User: The target is a bacterial periplasmic heavy metal sensor.

Target sequence: MKRKILPLFVLFWVLGHIQFMAQPPKGQFSPQDFVKHLESFIVREACLTPAEATAFFPIFHELHDKQRGINWQIRELKKRSLPAHSTDKDYYNLIKEINKLKIESAELEDVYYKKMCKAVPARKVHEAMQAEDRFHRRMLRKFSNRPDRSKQK

Starting minibinder: MTEREEDLEALKEVFRIAMGLAKEVKAMAGENSPELREKTNLLEAHIYVFNIFIEKLGLDKEEFIEEMLQ

In silico complex, binder last:
């Protein structure tokens, strides 16, 4: 199998260059700026009070951090090629490991949903999740240079 | 076209734009100018959105990049 060095070099260079600018002046986009914009959007769309936002967002971010970790593990397992001497049972166990992680992610989501609903009304939790999806799709459209004249909501 | 198909097409455009921005930023390296900073910010924004949707669509980043550059 032939690996194309140019694509990986370009992505590596881009990631390295961003790290060079990681201590930015005012007005630069950073992961923290995106998180702040996401939070402001959710607050506005779900009508969170300051107290509700203070209670909600730590729970919200902790869930996403843990899910990102589990999702990474699932992707690594899906890419795995077992040694040539591997048996059918070895592959079955790999499938089981992947499915166990999917179940763990769903159970984690259930636990954190319950925590969120204790912090704010369940309606607002639902609306916050919908707002997150809208925010991400708007960002996708904006950065694809596709027109989005819909001011939906 | 389905919502997933629309998102995938948009993600391809985000990647193409990020590639172009990366070339521009590299060509401007050492200028220490407001224009370089703005392009670097825009590049970072595109990469951030790219990584979000790689995850959301259940894609493998390396495989996606390889397909785009064929």
């Amino acid at each position: 199998m032939k690996r194309k060095i140019l694509p990986l070099f370009v992505l590596f260079w881009v990631l390295g260059h961003i790290q060079f600018m990681a201590q930015p002046p005012k007005g630069q986009f950073s992961p923290q700026d995106f998180v702040k914009h996401l939070e402001s959007f959710i607050v506005r769309e779900a009508c969170l009070t300051p107290a509700e936002a203070t209670a909600f967002f730590p729970i919200f971010h902790e869930l996403h951090d843990k899910q990102r970790g589990i999702n990474w593990q699932i992707r690594e397992l899906k890419k795995r090629s077992l040694p040539a001497h591997s048996t059918d049972k070895d592959y079955y166990n790999l499938i089981k490991e992947i499915n166990k992680l999917k179940i763990e992610s769903a159970e984690l989501e259930d636990v954190y949903y319950k925590k969120m609903c204790k912090a704010v009304p369940a309606r607002k939790v639902h609306e916050a999740m919908q707002a997150e999806d809208r925010f991400h799709r708007r960002m996708l459209r904006k950065f694809s240079n596709r027109p989005d004249r819909s001011k939906q909501k | 076209m389905t919502e997933r198909e629309e998102d995938l097409e948009a993600l391809k455009e985000v990647f193409r734009i990020a590639m172009g921005l990366a070339k521009e930023v590299k060509a401007m390296a050492g200028e220490n100018s407001p224009e370089l900073r703005e392009k670097t910010n825009l590049l970072e924004a595109h990469i951030y959105v790219f990584n979000i949707f790689i995850e959301k669509l259940g894609l493998d980043k390396e495989e996606f990049i390889e397909e785009m550059l064929q």

All structures and effects on binding here are computed predictions, not measurements.

Is predicted binding stronger or weaker with E13D and E55D in the binder?

Expert: Neither; about equal. D13 still touches target S144 and adds a salt bridge to R146. The shorter D55 keeps its bridge to target R75 but loses a hydrogen bond to N71. The starting design remains the parent, the best so far.

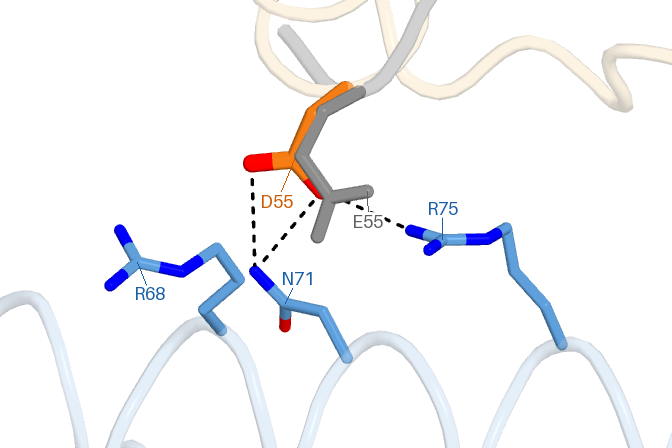
E55D beside target R68, N71 and R75, with the old side chain gray, the new one orange and target residues blue. Here and below, any dashes link polar atoms that lie close in one sampled model; the text counts only contacts that most of the models share.

User: Is the I52Q variant predicted to bind more tightly than the parent?

Expert: No, just as tightly. I52, on helix 2, rests against target H136, while glutamine only grazes it. That hydrophobic contact seems dispensable, and the parent stays.

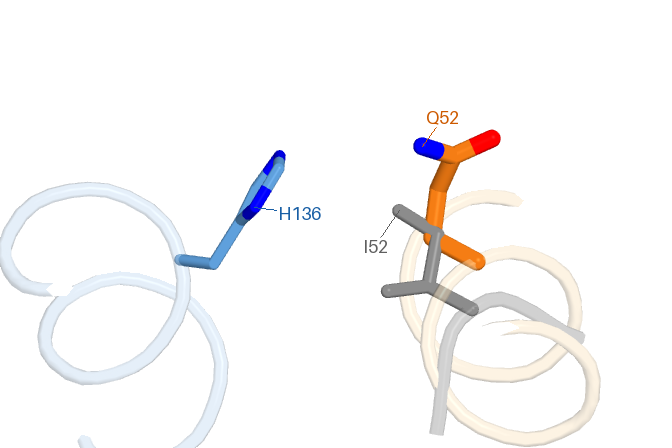
I52Q beside target H136.

User: I'm curious whether E44G with H46F leaves the target more firmly bound in the prediction.

Expert: No, just as firmly, so neither is kept. On helix 2, G44 gives up most of glutamate's contact with target I18. F46 still lies against target F143 but cannot make histidine's hydrogen bond to its backbone. The binder shifts and brings its L43 against target I18, which may compensate.

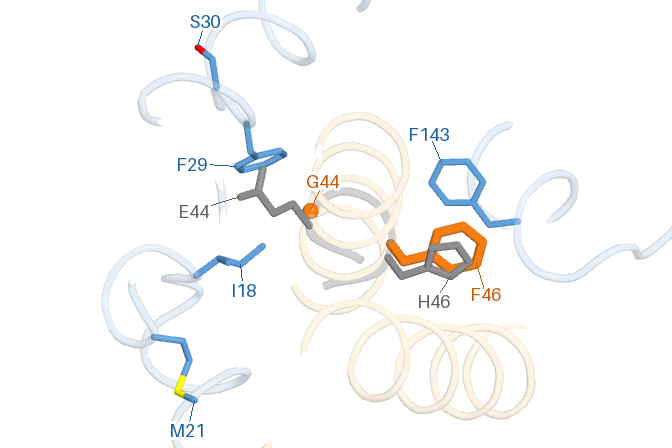
E44G and H46F with target I18, F29 and F143.

User: If we make L59K, do we lose predicted affinity?

Expert: No, affinity is kept. Either side chain at this loop position only brushes target R75, which probably explains why the added charge matters little. The parent is unchanged.

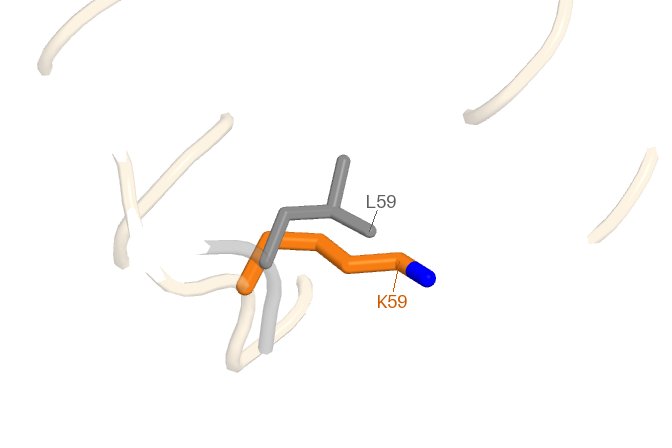
L59K, with no target residue close enough to draw.

User: Pick the word for predicted binding with V14Y and Y48M: stronger or weaker?

Expert: Much weaker, so both are dropped. In the parent, V14 on helix 1 meets target F143 and S144, and Y48 on helix 2 meets target P31 and F34. The variant cannot be placed reliably. Crowding at 14 or losing the ring at 48 could be responsible.

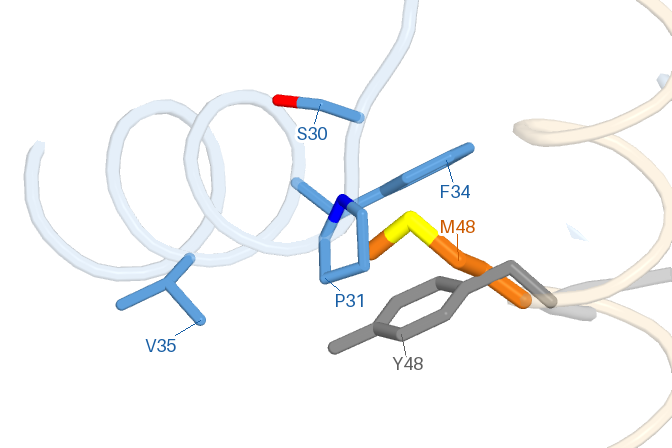
Y48M laid onto the parent's pose, near target P31 and F34.

User: Does the modelled variant with V25Q and L69E bind more tightly?

Expert: No, just as tightly. V25 on helix 1 only skims target H17, as L69 on helix 3 does target K4 and P7. Neither polar replacement makes a lasting contact, suggesting these positions are peripheral. Neither is kept.

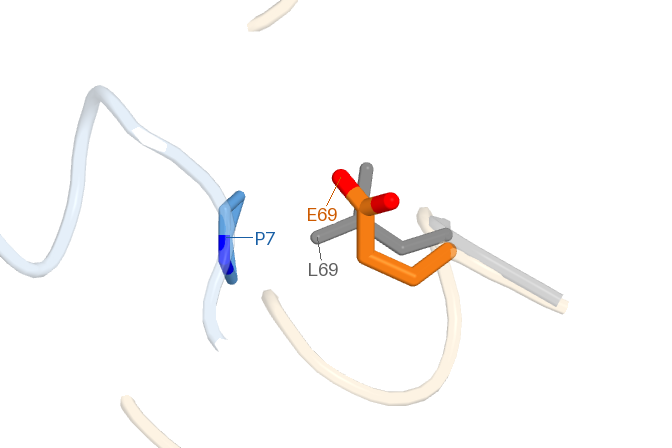
L69E near target P7.

User: Should I expect a firmer hold from A10F with K56R?

Expert: No, a far looser one is predicted, and the parent stands. A10 on helix 1 sits against target L140, and K56 on helix 2 pairs with target D133. The variant has no dependable pose. A phenyl ring may not fit where alanine's methyl does, though this pair cannot separate the substitutions.

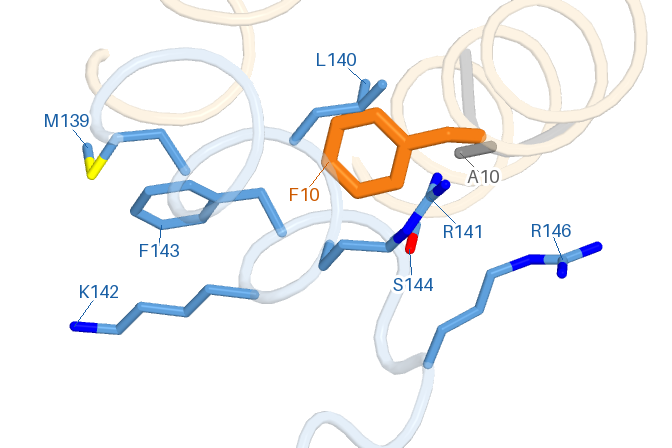
A10F laid onto the parent's pose, near target L140, F143 and S144.

User: If we make D7V and I17M, do we lose computed affinity?

Expert: Yes, affinity falls, and both helix 1 substitutions are discarded. V7 still touches target L140 but forfeits aspartate's salt bridges to R137 and R141. M17 keeps target S144 and adds N145. The lost charge pairing is a plausible cause, but it is not isolated.

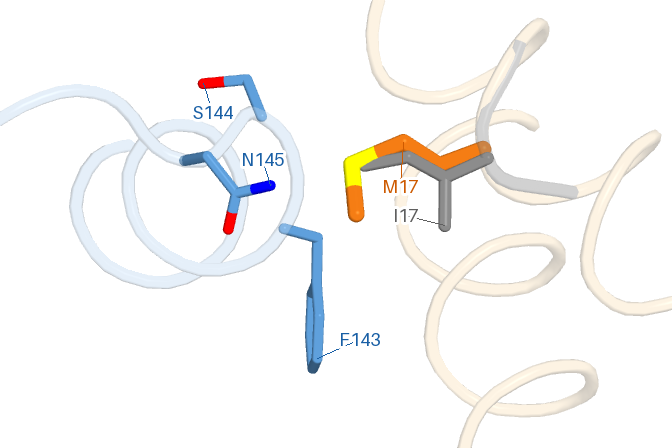
I17M beside target F143, S144 and N145.

User: Stronger or weaker: what is predicted for E6R with A10K?

Expert: Far weaker, with no reliable pose, so the parent stays. Binder E6 had paired with target R141, and binder A10 had touched target L140. Two positive side chains may be repelled by this arginine-rich stretch, and lysine may also be too large at 10.

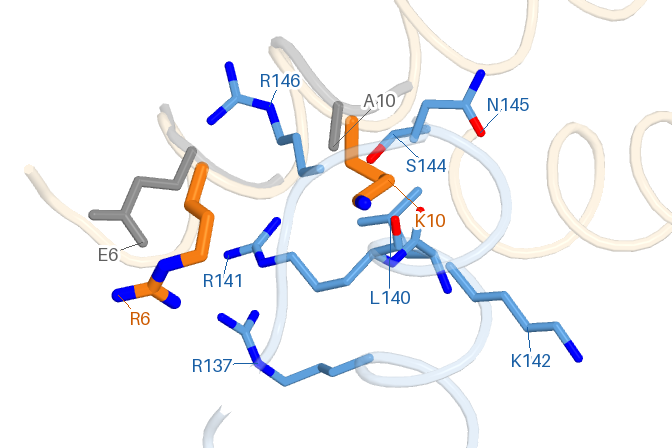
E6R and A10K laid onto the parent's pose, near target R137, L140, R141 and R146.

User: Is the F53W variant expected to bind more tightly than the parent?

Expert: Yes, more tightly. Both rings reach from helix 2 to target H136, R137 and L140, but tryptophan's ring NH also donates a hydrogen bond to the H136 backbone, a likely source of the gain. The pose shifts: binder L42 meets target F29, while contacts with target V10 and M21 and a hydrogen bond to Q28 disappear. This variant becomes the parent.

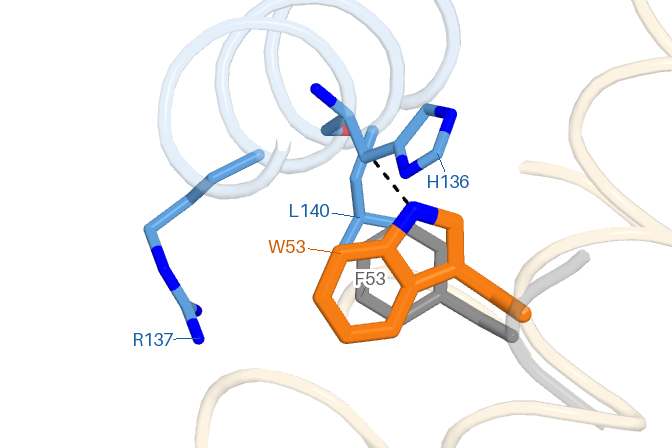
F53W beside target H136, R137 and L140.

User: I wonder whether V49I leaves the modelled target more firmly bound.

Expert: No, just as firmly. V49 on helix 2 touches target M139 and F143, and the larger isoleucine also reaches F34 and L140. However, the binder shifts and its L42 leaves target F29, perhaps cancelling the benefit. V49 stays.

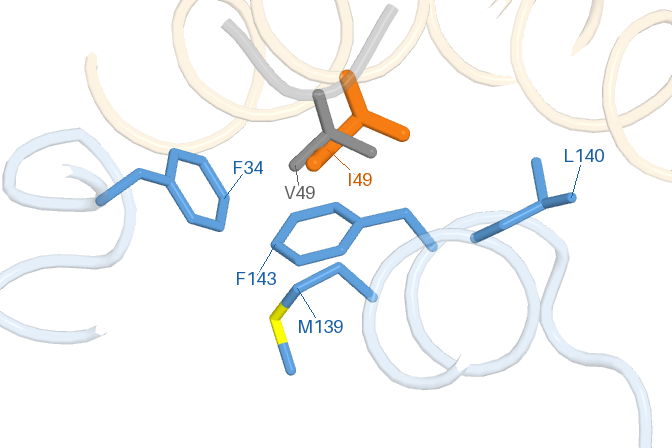
V49I among target F34, M139, L140 and F143.

User: Do E13D and E44R together cost predicted affinity?

Expert: No, we gain it, and both enter the parent. D13 keeps target S144 and adds a salt bridge to R146. E44 had only grazed target Q19, and R44 finds no steady partner. As the pose shifts, binder E6 and D7 both bridge to target R141. Better charge pairing may explain the gain, but neither substitution can take sole credit.

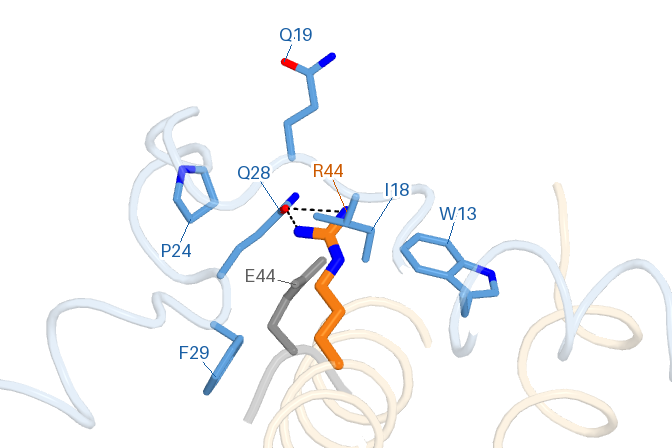
E44R with target I18, Q19, P24 and Q28.

User: Which word fits the A10G variant's predicted binding, stronger or weaker?

Expert: Neither; about equal, so A10 stays. Alanine rests on target L140 and R146, which glycine hardly reaches. Set beside the phenylalanine and lysine variants, this suggests that being small matters more here than the methyl's contacts.

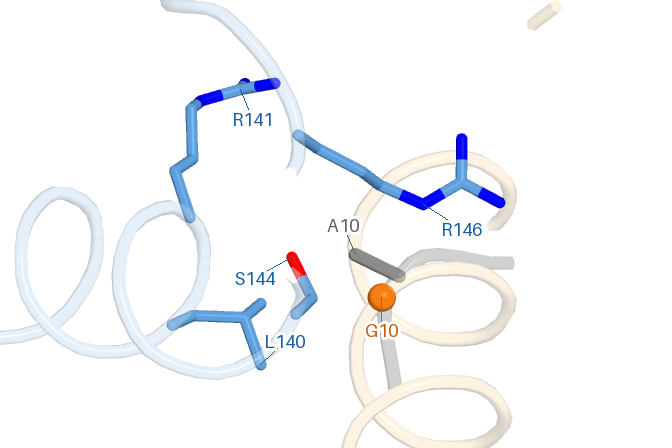
A10G near target L140, S144 and R146.

User: Does the variant with I52L and K56R bind more tightly in the prediction?

Expert: Yes, more tightly, and it becomes the parent. Binder position 52 trades target H136 for the hydrophobic ring of F34, while R56 retains lysine's bridge to target D133 and contact with H136. Binder V49 loses target F34 and M139. The repacking may help, though either substitution could be responsible. Since R56 is tolerated here, A10F looks the likelier cause of that earlier pair's drop.

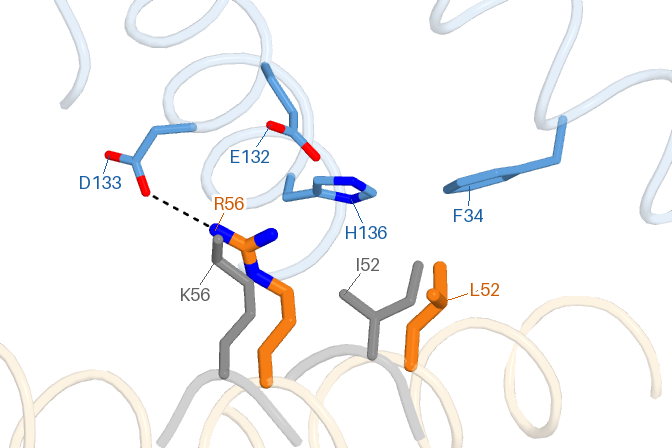
I52L and K56R with target F34, D133 and H136.

User: I'd like to know whether D7Y with D13E gives a firmer computed hold.

Expert: No, an equally firm one, and neither is kept. Y7 loses the salt bridges to target R137 and R141 but lies against R137 and L140, so its ring may compensate in a way valine could not. Binder E3 also loses target R137. E13 preserves aspartate's contacts with target S144 and R146.

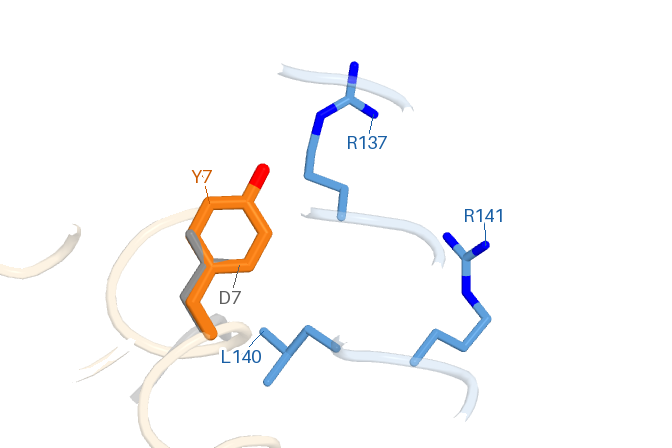
D7Y beside target R137, L140 and R141.

User: If we make N41S, does predicted affinity fall?

Expert: No, it holds. Serine on helix 2 loses asparagine's packing against target F29 but keeps the hydrogen bond to its backbone and the contact with Q28. Binder R44 also picks up target P24. A small polar residue seems sufficient, and the parent is unchanged.

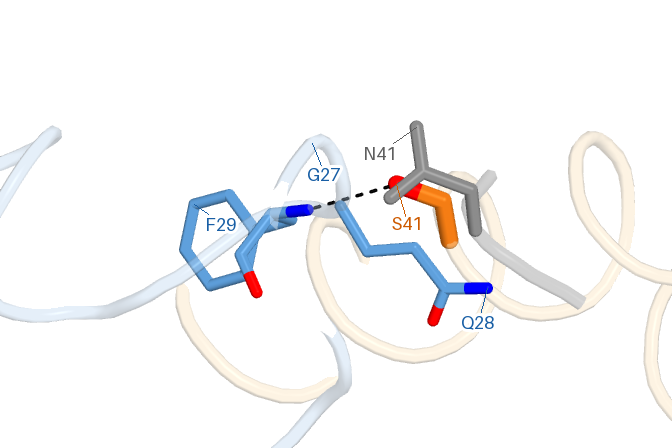
N41S beside target G27, Q28 and F29.

User: Is modelled binding stronger or weaker with L11Y and V49Y?

Expert: Much weaker, so both are rejected. On helix 1, Y11 only brushes target L140, as leucine did. V49 touched just target F143, whereas Y49 adds F34, M139 and L140, plus hydrogen bonds to the H136 and L140 backbone. Those extra contacts don't explain the drop. Bulk may displace the binder: it shifts, its D7 loses the bridge to target R141, its W53 leaves target R137, and its E55 swaps target R75 for R68.

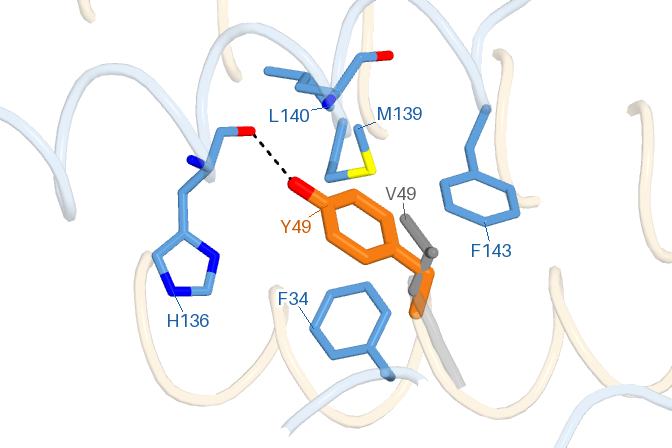
V49Y among target F34, H136, M139, L140 and F143.

User: Which design ranks best overall?

Expert: The one carrying E13D, E44R, I52L, F53W and K56R. It is predicted to bind far better than the start, with a confidently modelled interface.

Its sequence: MTEREEDLEALKDVFRIAMGLAKEVKAMAGENSPELREKTNLLRAHIYVFNLWIERLGLDKEEFIEEMLQ

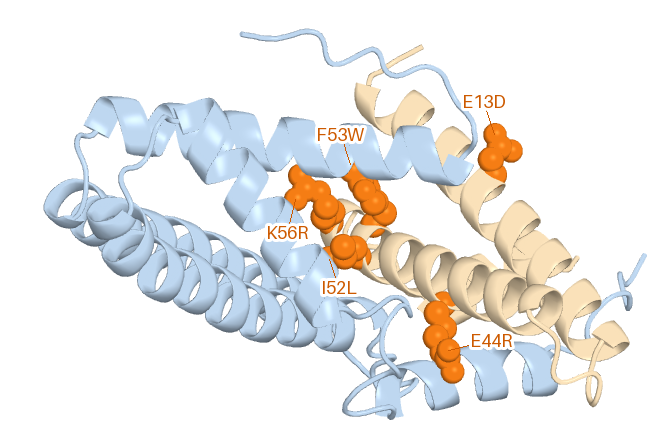
The whole complex, with the target pale blue, the binder pale orange and side chains that differ from the start as orange spheres.

User: What does this target want from a binder?

Expert: The predictions favor a hydrophobic face on helix 2, with binder A45, Y48, V49 and L52 covering target F29, P31, F34 and F143. Beside it they favor tryptophan at binder position 53, which combines packing with a hydrogen bond to the backbone of target H136. F53W is the only substitution that improves predicted binding on its own.

Around that core, they favor complementary charges. Acidic binder residues at 3, 6, 7 and 13 face target R137, R141, R146 and R149. Binder R56 pairs with target D133, and binder E55 and D60 with target R75 and K79.

In the binder, they also favor alanine or glycine at 10, valine or isoleucine at 49, and a small polar residue at 41. They disfavor bulky residues at 10, positive charge at 6 and 10 together, and the pairs D7V with I17M, V14Y with Y48M, and L11Y with V49Y. Each warning comes from paired substitutions, so blame on any single position remains an inference.